# Tuning a nanobody against a DUF4240 protein

The target is a DUF4240 domain-containing protein from Thermomonosporaceae.

Target sequence: MAWSVALACASAGEPTEVFRPGLVPDPDAAAAIARGLYPADTLTETGDTVLDFALWPYEDELFVGAFERALLLCDRRLFCLDDDARRIADTAAAALPGSRCGVLVLHTVIRGCWFRWYESGELRRDVFVTAEDGVVVDQGERLPAERPFWRAIDAGAPDVPLPFDPEEFGLALAEEHMFGRGIADRGKDGFLPLELPLRRFKHA

Starting nanobody sequence: EVKLVESGGGLVQPGGSLRLSCAASGSIWFLPVMGWYRQTPGKQRDLVADIALGGVAYYGDSVKGRFTISRDNTKNTVYLQMNSLKPEDTAVYYCYGRFVDDRIYWGQGTQVTVSS

All structures and effects on binding here are computed rather than measured, with each verdict reflecting how a structure prediction model scores the interface.

## Step 1: Arg98Ile

Arg98, numbered sequentially along the chain, sits in the nanobody's CDR3 loop and rests against target Tyr58. This step replaces it with isoleucine.

By the score, the variant is far inferior to the starting design, which remains the current lead. The model cannot place it on the target with confidence, so there are no reliable new contacts to inspect. A short, branched side chain may lack the reach that lets arginine lie against the tyrosine ring.

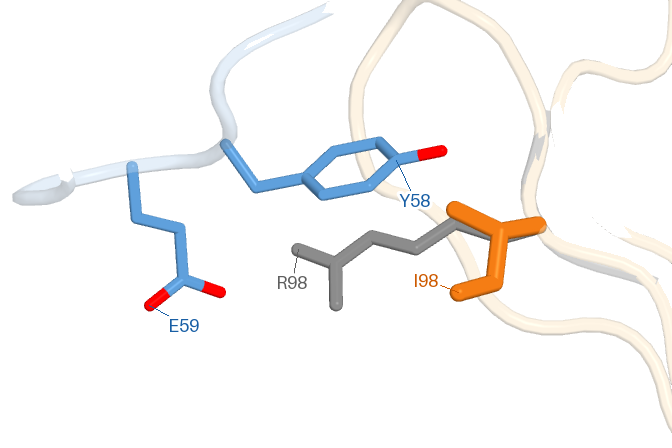
Arg98Ile overlaid on the starting pose, with the old side chain in gray, the new one in orange, and target Tyr58 and Glu59 in blue. Each close-up shows one of several predicted models, with close polar atoms joined by dashes; the discussion ignores those that don't recur across predictions.

## Step 2: Arg98Val

The same arginine beside target Tyr58 now becomes valine, one carbon smaller than isoleucine.

This variant also scores as far inferior, and its position on the target is uncertain. Both replacements remove arginine's length, charge and side-chain hydrogen-bond donors together, so they cannot tell us which property matters most.

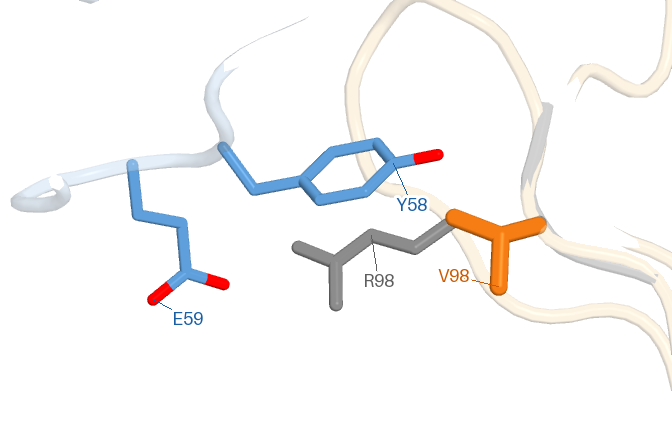
Arg98Val overlaid on the starting pose, near target Tyr58 and Glu59.

## Step 3: Gly54Glu

In CDR2, the backbone of Gly54 forms a hydrogen bond with target Asp52. Glutamate adds a negatively charged side chain here.

The score rates the result far inferior, and no dependable binding pose emerges. Glutamate probably repels the aspartate, and the loop may also need glycine's backbone freedom at this position.

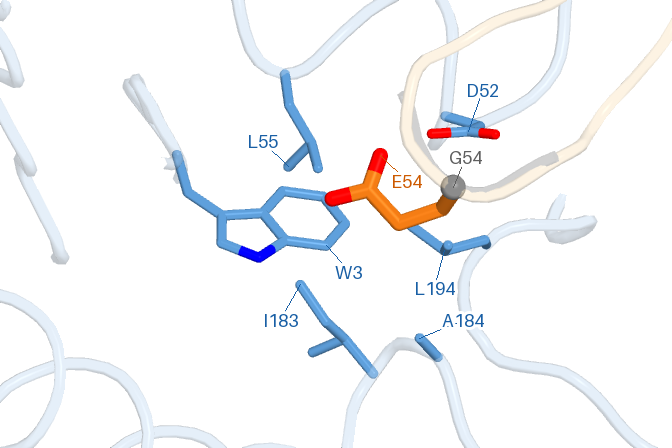
Gly54Glu overlaid on the starting pose, among target residues including Trp3, Asp52 and Leu194.

## Step 4: Tyr58Lys

The nanobody has its own Tyr58, in CDR2, which only grazes target Asp48, Thr49, Val50 and Phe53. The mutation swaps its rigid ring for a flexible lysine.

The variant is far superior by the score and becomes the current lead. Lys58 settles against target Phe53, while nanobody Pro32 loses its contact with target Trp56. Lysine has a long hydrocarbon stem beneath its charged tip, and that stem may fit against the phenylalanine better than tyrosine can.

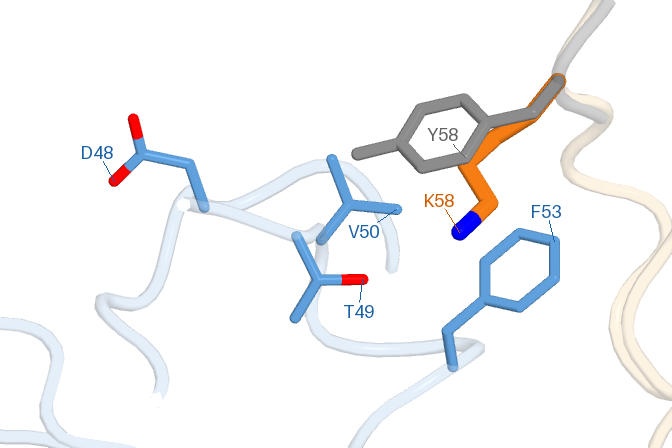
Nanobody Tyr58Lys with target Asp48, Thr49, Val50 and Phe53.

## Step 5: Asp50Tyr

Asp50 in CDR2 also touches target Phe53. With Lys58 carried forward, this step turns the small acid into a tyrosine.

Against the current lead, it scores as far inferior. Tyr50 still meets Phe53, but nanobody Val56 loses contact with target Glu195. Although two aromatic rings can pair well, the extra bulk probably crowds a site that several nanobody residues already share.

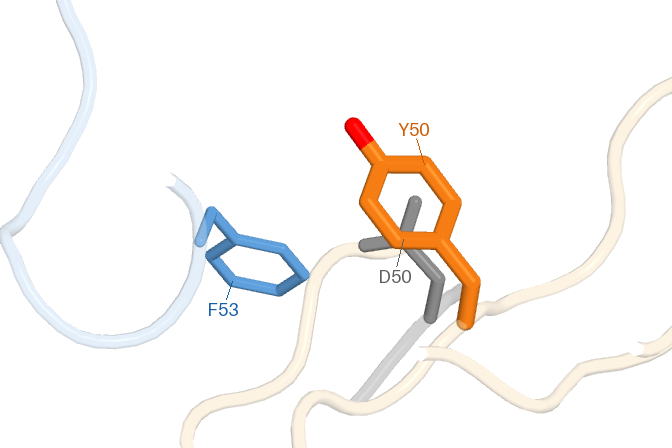
Asp50Tyr beside target Phe53.

## Step 6: Arg98Ile

Isoleucine is tried at position 98 again, now in the Lys58 background. Here Arg98 lies against target Tyr58 and hydrogen-bonds to the backbone of target Trp56, but also sits near the like charge of target Arg76.

Once more the variant is far inferior by the score, and the model cannot settle on a placement. Any relief from charge repulsion seems to be outweighed by losing arginine's reach and hydrogen bond.

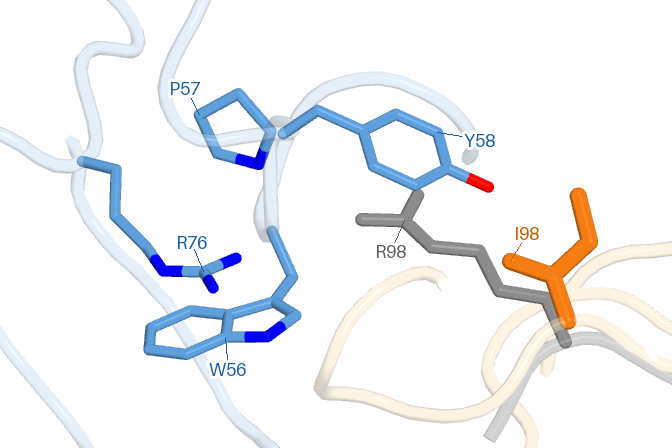
Arg98Ile overlaid on the lead's pose, with target Trp56, Pro57, Tyr58 and Arg76.

## Step 7: Lys58Thr

Nanobody Lys58, which leans on target Phe53, becomes a shorter, uncharged threonine.

The score marks this as far inferior, so lysine stays. Thr58 still touches Phe53, and the contacts alone do not explain the drop. Threonine is polar and branches close to the backbone, so it may offer the ring less hydrocarbon surface.

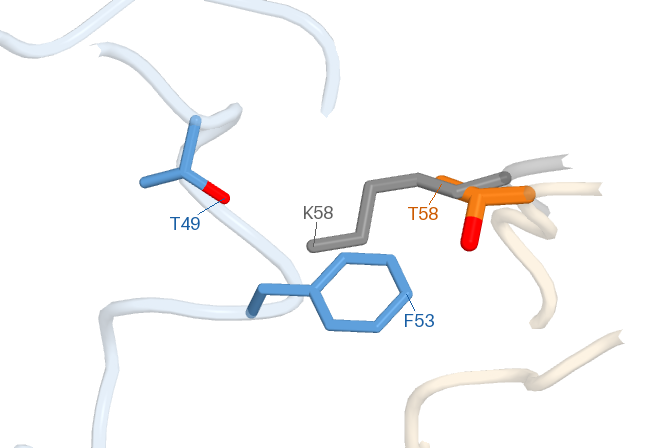
Lys58Thr with target Thr49 and Phe53.

## Step 8: Ile104Val

Ile104 in CDR3 makes only glancing contact with target Tyr58. Valine trims it by one carbon.

The score is essentially unchanged, and the current lead keeps isoleucine. Val104 brushes the tyrosine just as lightly, while nanobody Asp102 comes near the like charge of target Glu59 at no evident cost. The missing carbon appears to contribute little at this edge of the interface.

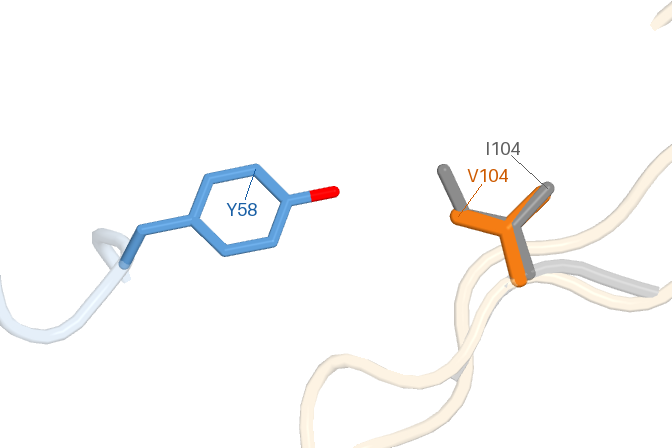
Ile104Val beside target Tyr58.

## Step 9: Val56Arg

Val56 in CDR2 nestles against target Asp52, Leu194 and Glu195, and its backbone hydrogen-bonds to Asp52. Arginine brings a positive charge toward those two acids.

By the score it is far inferior, and the predicted complex becomes unreliable. The likely problem is space: a spot that suits compact, hydrophobic valine may not hold arginine, however attractive the neighboring charges.

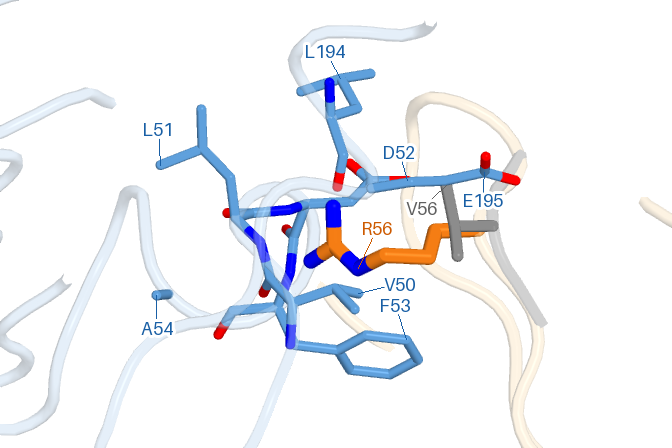
Val56Arg overlaid on the lead's pose, among target residues including Asp52, Phe53, Leu194 and Glu195.

## Step 10: Gly55His

Gly55 is another CDR2 residue whose backbone hydrogen-bonds to target Asp52. This mutation gives it a histidine ring.

The variant scores about level with the current lead and is not carried forward. His55 keeps the backbone bond, and nanobody Arg98 picks up a packing contact with target Trp56. The position can evidently accommodate a side chain, though this one brings no clear benefit.

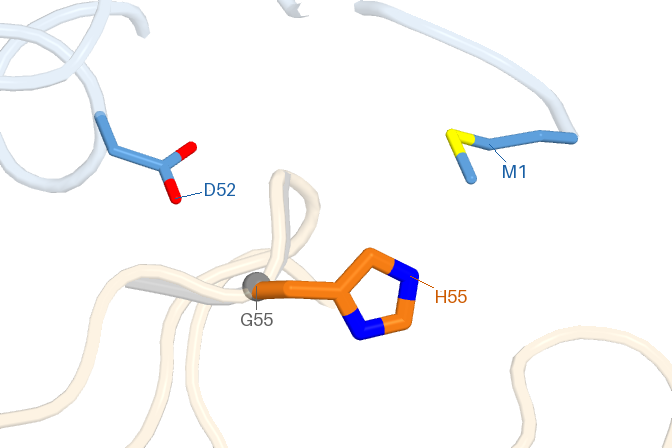
Gly55His with target Met1 and Asp52.

## Step 11: Phe30Ile

In CDR1, Phe30 touches Ala2 near the start of the target chain. Isoleucine keeps the position hydrophobic but removes the ring.

The result is superior by the score, and Ile30 joins Lys58 in the current lead. Ile30 retains the Ala2 contact, and nanobody Arg98 now presses against target Trp56. That same gain accompanies an unchanged score in step 10, so it is unlikely to be the whole explanation. The smaller side chain may simply sit more comfortably against the alanine.

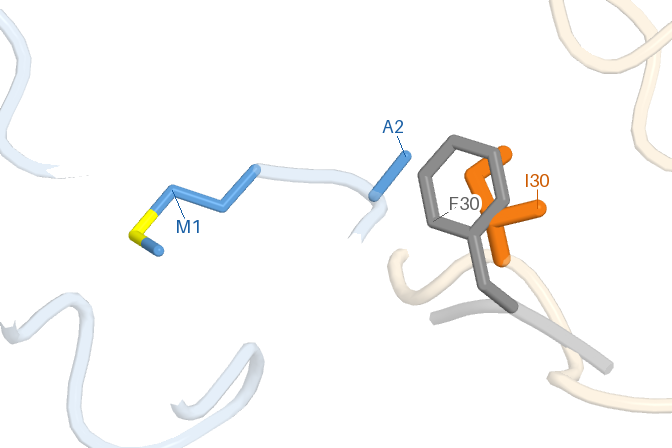
Phe30Ile with target Met1 and Ala2.

## Step 12: Lys58Leu

Nanobody Lys58, still resting on target Phe53, is exchanged for leucine, which removes its charge.

Leucine scores as superior and is carried into the current lead. It contacts the same phenylalanine, suggesting that this position needs nonpolar packing more than a positive charge. Leucine and lysine both extend an aliphatic surface, whereas threonine may be too short and tyrosine the wrong shape.

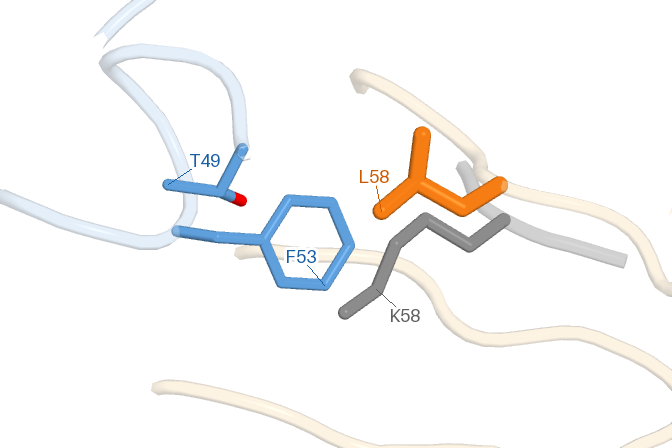
Lys58Leu with target Thr49 and Phe53.

## Step 13: Val33Pro

Val33 is CDR1's contact with target Phe53. Proline is similar in size, but its ring locks the backbone.

The variant is inferior by the score, so valine stays. Pro33 still meets Phe53, but nanobody Trp29 loses target Val109, and nanobody Val100 loses both its packing and its backbone hydrogen bond with target Trp56. Meanwhile, nanobody Ile30 gains contact with target Thr108, and nanobody Asp102 nears the like-charged target Glu59. Such scattered changes suggest that proline alters how both CDR1 and CDR3 sit.

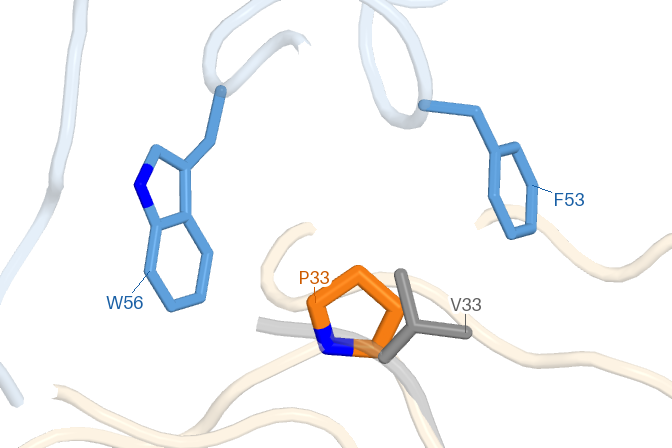
Val33Pro with target Phe53 and Trp56.

## Step 14: Ala52His

The small Ala52 of CDR2 tucks against target Asp52 and Phe53. Histidine replaces its methyl group with a larger, polar side chain.

The score puts this variant far below the current lead, and the model finds no convincing way to dock it. CDR2 probably approaches the target too closely here to leave room for a ring.

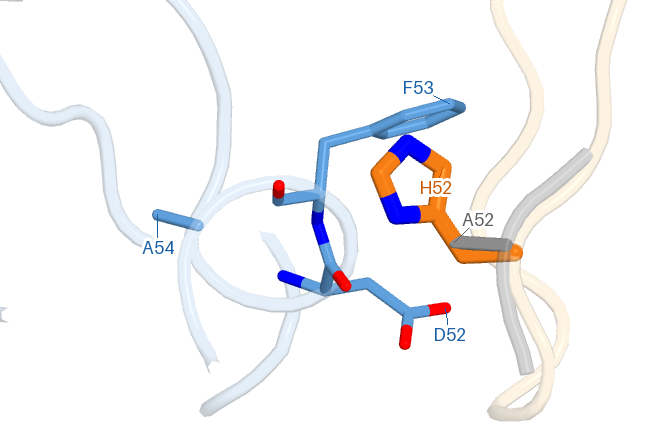
Ala52His overlaid on the lead's pose, with target Asp52, Phe53 and Ala54.

## Step 15: Arg98Trp

In the current lead, Arg98 lies against target Trp56 and Tyr58, hydrogen-bonds to the Trp56 backbone and remains near target Arg76. Tryptophan offers a large, uncharged aromatic surface instead.

It proves far inferior by the score. Trp98 touches both aromatic residues and removes the like-charge pairing, but the hydrogen bond is gone. Together with the isoleucine and valine results, this suggests that hydrophobic contact cannot substitute for arginine's long, flexible chain and polar tip.

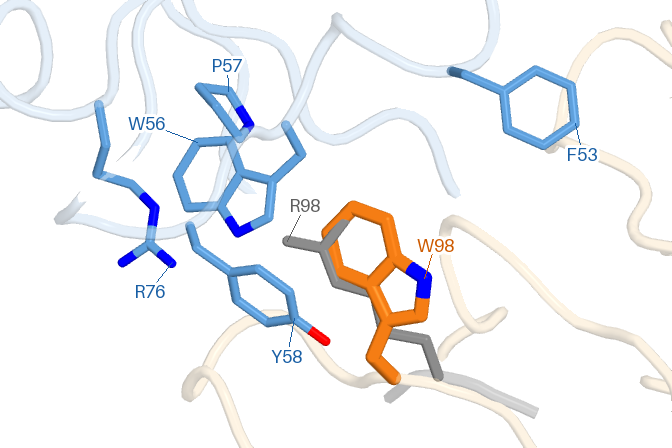
Arg98Trp among target residues including Trp56, Tyr58 and Arg76.

## Step 16: Gly55Ile

Nanobody Gly55, with its backbone hydrogen bond to target Asp52, now becomes isoleucine.

The variant scores as far inferior. The hydrogen bond survives, but the nanobody shifts on the target. Since histidine is tolerated here in an earlier lead, size alone is an unlikely cause. Isoleucine branches right beside the backbone, which may strain the turn that CDR2 makes.

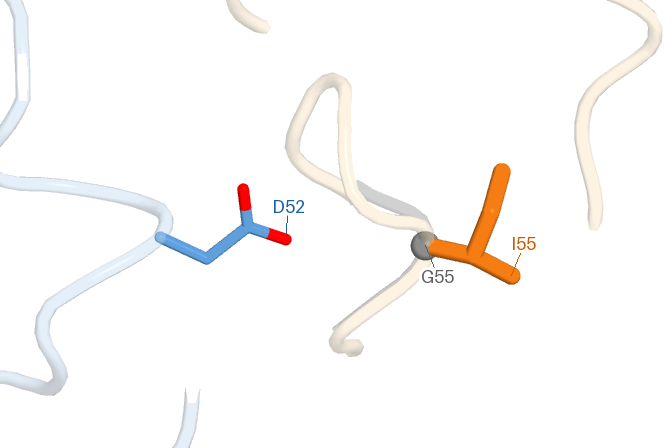
Gly55Ile beside target Asp52.

## Step 17: Leu53Asp

Leu53 in CDR2 lies against target Ala2 and Trp3. Aspartate has a roughly similar shape but carries a negative charge.

By the score the variant is far inferior, with no trustworthy placement on the target. It probably sacrifices a hydrophobic contact while adding an acid near target Asp52. The current lead keeps leucine.

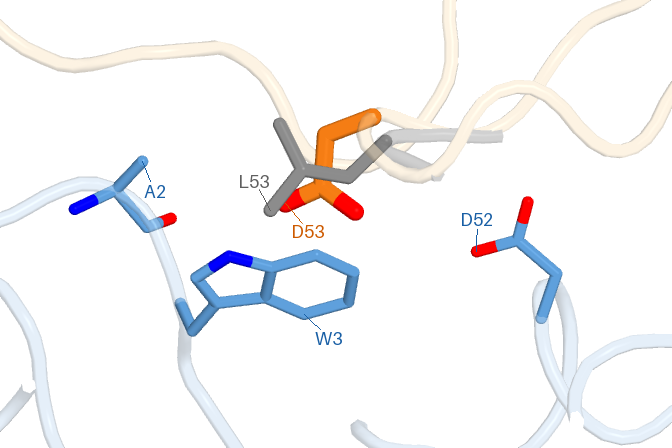
Leu53Asp overlaid on the lead's pose, with target Ala2, Trp3 and Asp52.

## What this target wants from a binder

The best design in the series is the one from step 12, Phe30Ile + Tyr58Leu relative to the start. It is far superior to the starting nanobody by the score, and its interface is predicted with confidence.

Final nanobody sequence: EVKLVESGGGLVQPGGSLRLSCAASGSIWILPVMGWYRQTPGKQRDLVADIALGGVALYGDSVKGRFTISRDNTKNTVYLQMNSLKPEDTAVYYCYGRFVDDRIYWGQGTQVTVSS

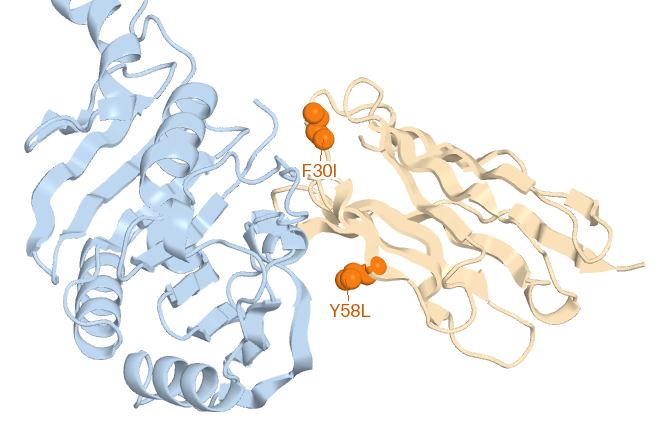
The whole final complex, with the target in pale blue, the nanobody in pale orange, and the Ile30 and Leu58 side chains as orange spheres.

The predictions favor a close fit around target Asp52 and Phe53. The backbones of nanobody Gly54, Gly55 and Val56 hydrogen-bond to the aspartate, while nanobody Val33, Asp50, Ala52 and Leu58 gather around the phenylalanine. Compact residues are preferred at nanobody positions 50, 52, 54 and 56, and position 55 accepts glycine or histidine. Position 58 does best with an aliphatic side chain of some reach, with leucine ahead of lysine.

In CDR3, they favor arginine at 98, where it can both pack and hydrogen-bond against the target loop bearing Trp56 and Tyr58. Nanobody Val100 and Asp102 contact the same loop, and Asp102 forms a salt bridge with target Arg76, though neither is tested by mutation. Hydrophobic residues complete the modelled interface: nanobody Ile30 and Leu53 meet the start of the target chain, and the untested nanobody Trp29 covers target Thr108 and Val109.

The predictions disfavor acids at nanobody positions 53 and 54, bulky replacements at 50, 52 and 56, isoleucine at 55, threonine or tyrosine at 58, proline at 33, and hydrophobic substitutes for Arg98.